# Editing a minibinder against a RelE/ParE family toxin

The target was a type II toxin-antitoxin system RelE/ParE family toxin from Opitutaceae.

Target sequence: MGRLQSRQNQTHQPCRAVSPGLVKTVKNQPVEALDIVAGDLQAAYSHYNTWHFDGEAFFQNLLDDALYQVQLNPEIFAPKYKHFRRVILHHSYYAAYYVIEPDVTTVVAILDQRQDPQRIQKTLNQREPLRHLAAKRRQSHS

Starting minibinder sequence: SELEEVYRELAVAISQEPDPELRAKLQAALPKLIGFDKMSEEEKFAISQEFIKIFKENPVSKKIVNLVNLFIFLGL

In silico complex, binder last:
């Protein structure tokens, strides 16, 4: 979970109640990642370490900035494919794909955008069962 | 372009390096980035490795390191 750096739970802001019948929400909820995303990160780190001094740290900073934005307002980016939303890492070929869940925003993939969009969609579809399993485990709590 | 803007920011940051020996080393390397985006992969790799070596061997500021990393990324 701490593998994807964001400003973890520095601010807890419940949905602010407004007039009855009108709801305005600024969500600030934690960002977590599926275990399988670790492989996506290692592939990106390997590429960045080849070309850049301290390339892993450089990539991590790009990712942290993008995920901090998602943490503060997960709805800022519209769904790109089905319910999967995408945040592009600035000045990067990579994007993080995520799903908004009731109390957590789950990163399901970090993928190079130069690949065929249909391969990206296939990856997201294949990972969806893993997201549901992780969600059920959160509800069970251990 | 964004690449040209980063190059100019990098040149300014290098000019502000207080150690004259390190500043001269960085100023000698800086022009090698001209036309980077049009270079072959082998040329890009060699230049990237040159900067990595400088950064490993010298206490270069984070600002300069970040600007070079950004430039190389944008040029790949």

All structures and binding outcomes here were predicted computationally, not measured.

## Contacts with target H91 and the T50 to F53 stretch

The predicted effect of E2G on binding was neutral. In binder helix 1, E2 had rested against target H91 and hydrogen-bonded to it, whereas glycine made no lasting contact. That interaction apparently contributed little in this setting, and the starting sequence remained the best design so far.

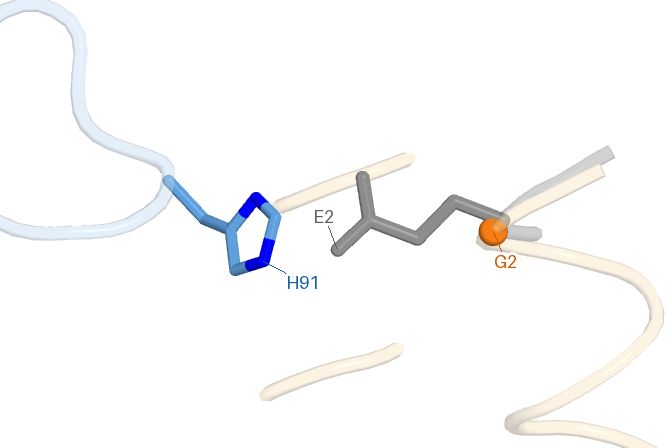
E2G beside target H91, with the old side chain in gray, the new residue in orange and the target in blue. Throughout, dashed lines are the polar contacts of just the one model drawn; a bond that most other predictions lack is treated as absent in the text.

The F55Y candidate showed reduced predicted binding and was set aside. F55, in binder helix 3, had packed against target F53, but with tyrosine the binder could not be placed reliably. The added hydroxyl may have been costly in a nonpolar environment, though there were no dependable new contacts to confirm this.

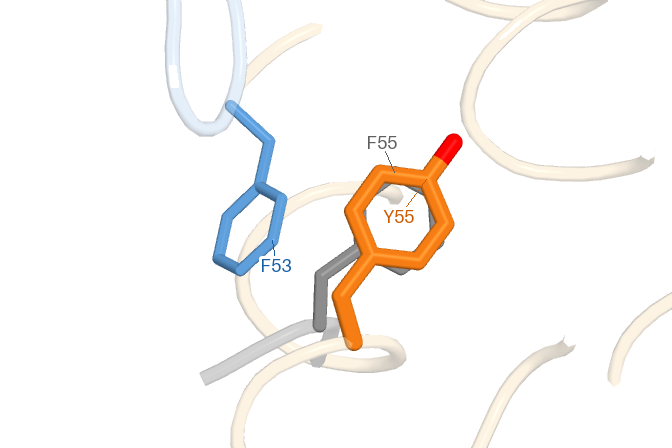
F55Y on the binder, next to target F53.

The model suggested that F45V+F55L+L70Y left affinity lower than before. In binder helix 3, F45 had lain against target T50 and W51, and F55 against target F53, while L70 in helix 4 had met target H91. With two rings removed and another added, the binding arrangement became uncertain. No single edit could be blamed, and none was kept.

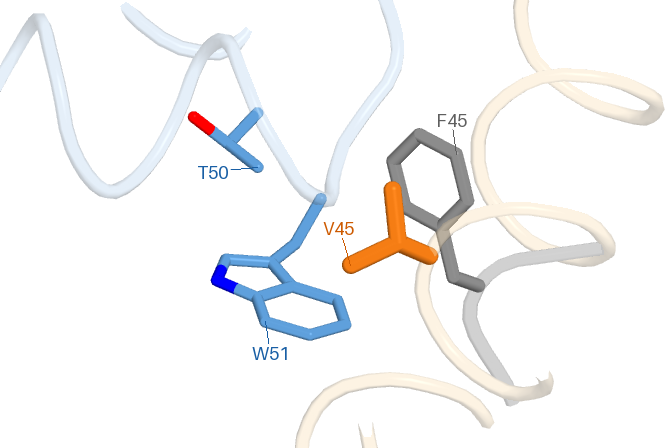
F45V on the binder, with target T50 and W51.

## Helix 4 against target F53, F58 and H91

For F73A, the computed call was far better. The phenylalanine in binder helix 4 had touched target Y48, F58, H91, S92 and Y93, while alanine touched only F58. The large ring may have crowded this surface, and a methyl group may have let the helix settle more comfortably. A residue with many neighbors is not necessarily a good fit. This candidate became the best design so far.

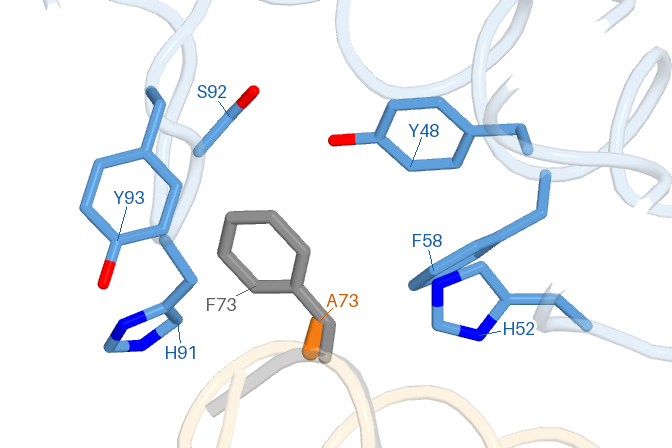
F73A on the binder, among target Y48, H52, F58, H91, S92 and Y93.

The modelled effect of E2I+K44L+L70Q was detrimental. Binder I2 still touched target H91 but lacked glutamate's hydrogen bond, and L44 in helix 3 lay against target W51 as lysine had. Binder position 70 exchanged target H91 for F58, putting a polar amide beside a nonpolar ring. That mismatch was one possible cause, but the edits were not separated, and all were dropped.

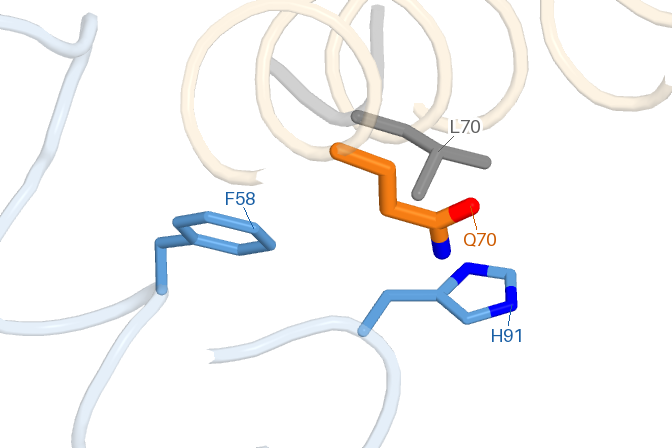
L70Q on the binder, with target F58 and H91.

The V65I candidate showed essentially unchanged predicted binding. Both valine and isoleucine at this helix 4 position leaned on target F53, so the extra carbon seemed to be tolerated without adding anything useful. The binder kept V65.

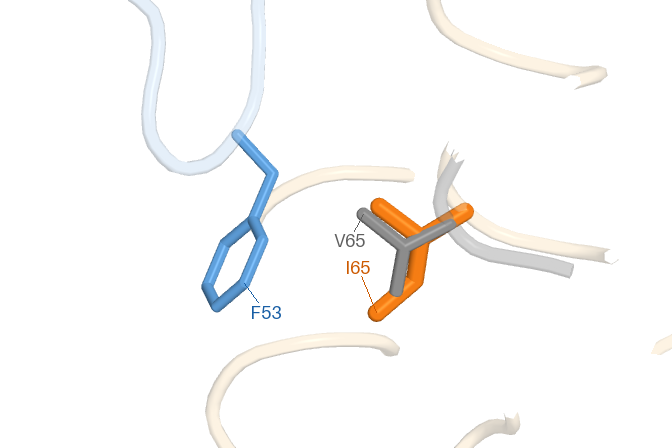
V65I on the binder, beside target F53.

## Helix 3 along target T50, H52 and F53

The model suggested that Q49L lowered affinity. Binder Q49 had hydrogen-bonded to the backbone of target T50. A leucine side chain cannot form that bond, and it found no stable contact in its place. The lost polar link probably explained the decline, and Q49 stayed.

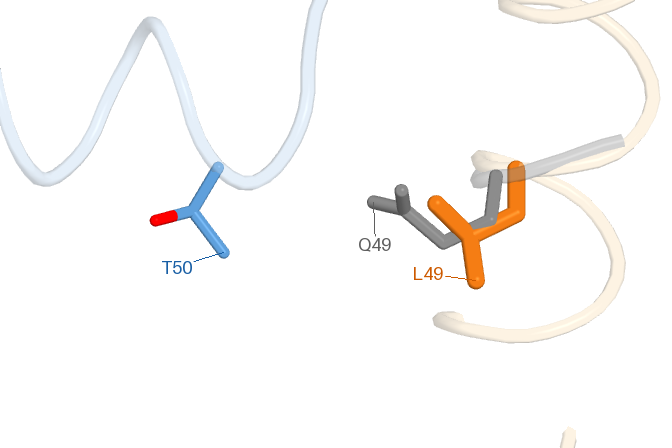
Q49L on the binder, near target T50.

The computed call on I52D was far worse. Binder I52 had nestled against target H52 and F53, and the aspartate candidate gave no trustworthy arrangement of the complex. A short, charged side chain would likely lose that packing and pay a penalty for shedding water beside the rings. I52 was retained.

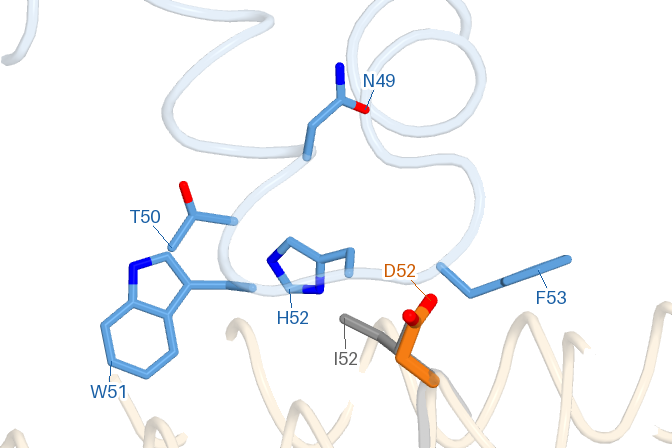
I52D laid onto the earlier design's pose, with target N49, T50, W51, H52 and F53.

## The binder's C-terminal end

The predicted effect of L74I was favorable. Both side chains, near the end of binder helix 4, packed against target H91, but with isoleucine, binder N69 gained a further hydrogen bond to target H52. Branching closer to the backbone may have adjusted how the helix sat and so helped a nearby residue. L74I joined F73A in the best design so far.

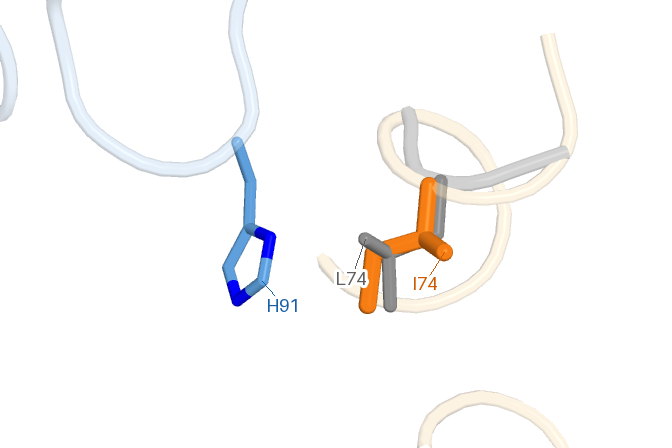
L74I on the binder, against target H91.

The L76W candidate showed greatly reduced binding in the prediction. L76, in the binder's terminal loop, had touched target W51 while its backbone hydrogen-bonded to target Y93. Tryptophan still reached W51, but the bond disappeared, and binder E41 and K44 lost contact with that same target ring. The bulky indole plausibly disturbed the packing around it, and the edit was discarded.

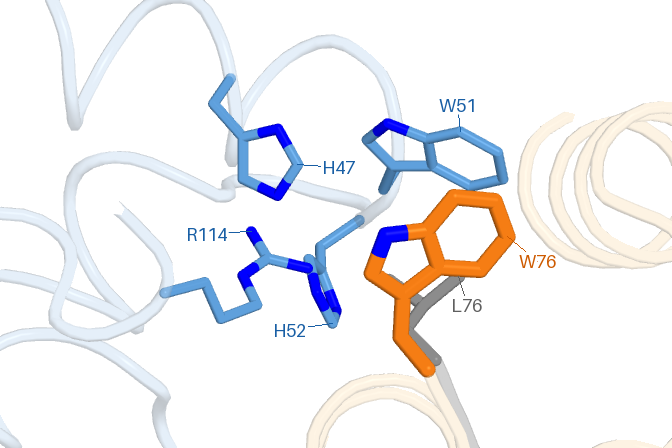
L76W on the binder, with target H47, W51, H52 and R114.

According to the model, K44T+L70F+L76V left affinity far lower than before. Binder T44 and V76 both stayed against target W51, but the backbone bond from position 76 to target Y93 was lost. Binder L70 had only grazed target F58 and H91, whereas phenylalanine pressed on both and on target L62. Crowding there or the missing bond could have been responsible, and K44T could not be excluded. None was carried forward.

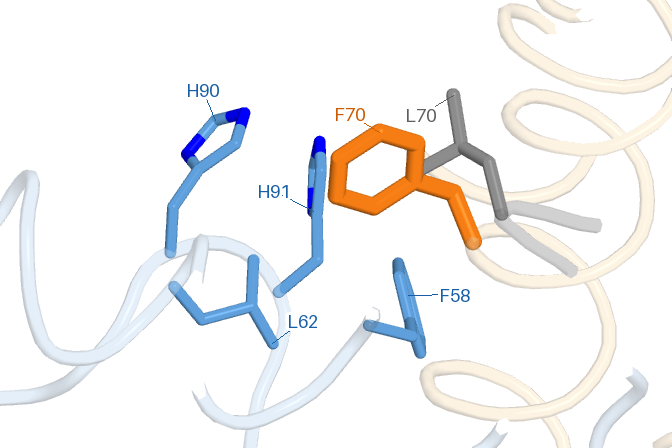
L70F on the binder, with target F58, L62, H90 and H91.

For I74Y, the computed call was worse. Tyrosine preserved the contact with target H91, but binder N69 lost its added hydrogen bond to target H52, and binder L76 lost its backbone bond to target Y93. The ring may have nudged the end of the helix out of position. The binder kept I74.

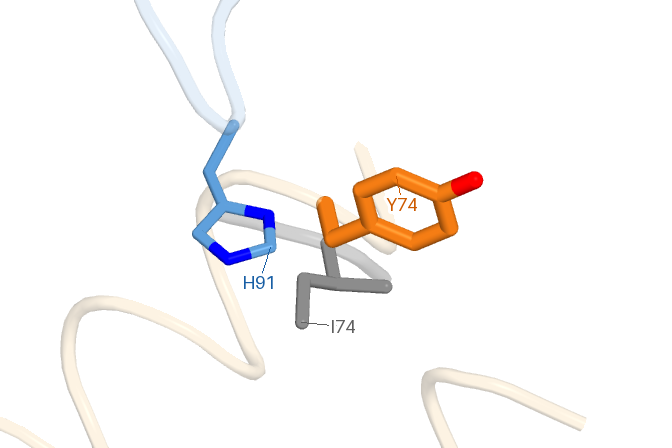
I74Y on the binder, beside target H91.

## Packing around target W51 and H91

The modelled effect of F45L+F51W+L70V was favorable. Binder L45 kept the contact with target W51 and gave up the one with T50. Binder position 51, in helix 3, had no persistent target contact as either phenylalanine or tryptophan, so any influence was probably indirect. Binder V70 settled against target F58, which leucine had only brushed. Smaller side chains at 45 and 70 may have fitted more closely, but no edit was tested alone. All three entered the best design so far.

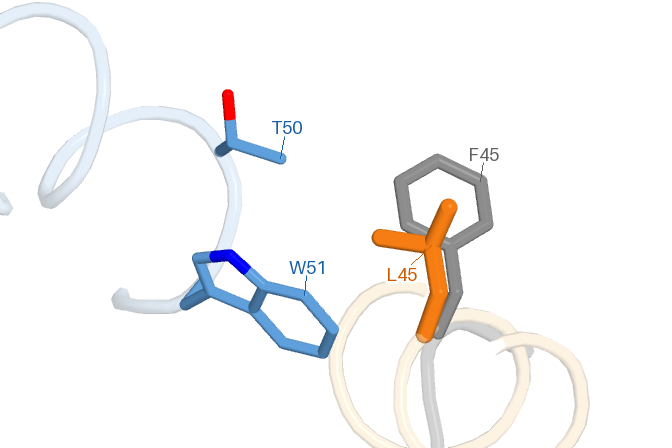
F45L on the binder, with target T50 and W51.

The E41W candidate showed weaker predicted binding and was not kept. Glutamate and tryptophan at this helix 3 position both touched target W51, so the contacts did not explain the difference. Added bulk or the loss of negative charge might have mattered.

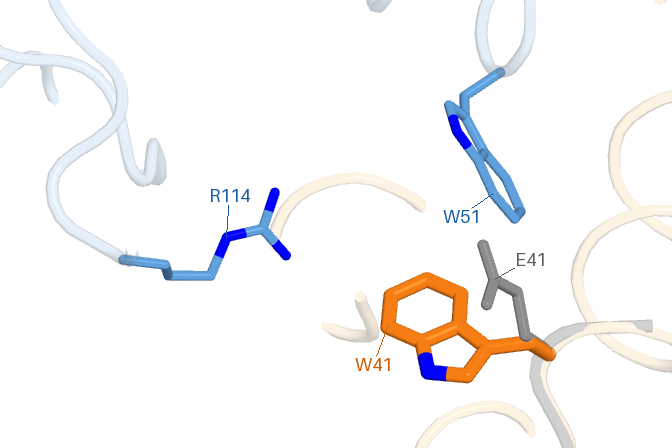
E41W on the binder, with target W51 and R114.

The model suggested that I74F left affinity much lower. Phenylalanine still met target H91, but binder E2 lost both its packing and its hydrogen bond there, and binder N69 lost its added bond to target H52. As with tyrosine, a ring at 74 seemed to hold its own contact at the expense of others. I74 stayed.

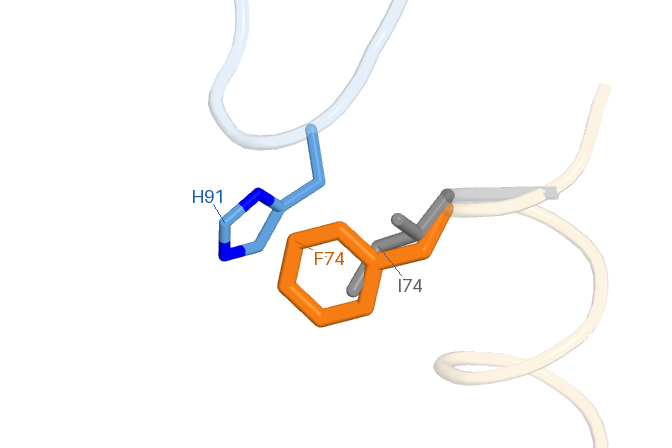
I74F on the binder, next to target H91.

The computed call on E2D+E41M+L76F was far worse. The shorter binder D2 no longer held target H91, although binder V70 now touched it, and M41 kept the contact with target W51. Binder F76 spread across target H47, W51, Y93 and R114 but lost the backbone bond to Y93. The broader contact apparently did not offset the costs, which could not be assigned to one edit. The candidate was dropped.

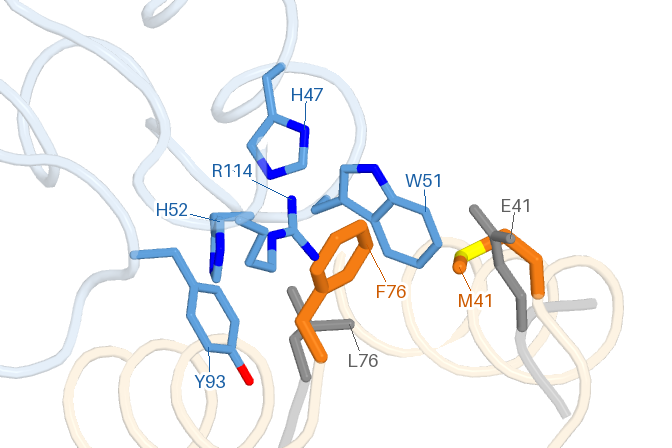
L76F and E41M on the binder, with target H47, W51, H52, Y93 and R114.

## The interface as a whole

The best design overall carried F45L+F51W+L70V+F73A+L74I. It was predicted to bind far better than the start, with a confidently modelled interface.

Final sequence: SELEEVYRELAVAISQEPDPELRAKLQAALPKLIGFDKMSEEEKLAISQEWIKIFKENPVSKKIVNLVNVFIAIGL

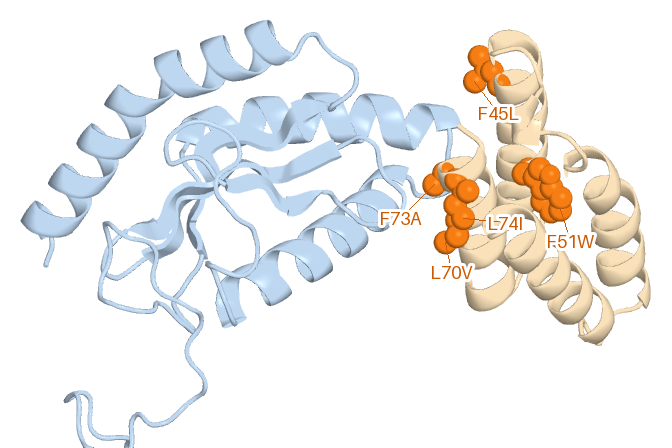
The final complex, with the target in pale blue, the binder in pale orange and side chains that differ from the start as orange spheres.

The predictions favored a binder fitted closely around the target's rings. Binder E41, K44, L45, S48 and L76 surrounded target W51, while binder I52, F55, K56, V65 and I72 covered target H52 and F53. Hydrogen bonds ran from binder Q49 to the target T50 backbone, from binder N69 to target H52 and the F53 backbone, and from the binder L76 backbone to target Y93. The bond from binder E2 to target H91 appeared dispensable in the starting design.

Facing target F58 and H91, the predictions favored compact nonpolar side chains: alanine at 73, isoleucine at 74 and, with support only from a combined edit, valine at 70. They also favored keeping glutamine at 49, isoleucine at 52, phenylalanine at 55 and leucine at 76. They disfavored aspartate at 52, an added hydroxyl at 55, loss of the amide at 49, and the aromatic rings tested at 41, 73, 74 and 76, even where a ring touched more of the target.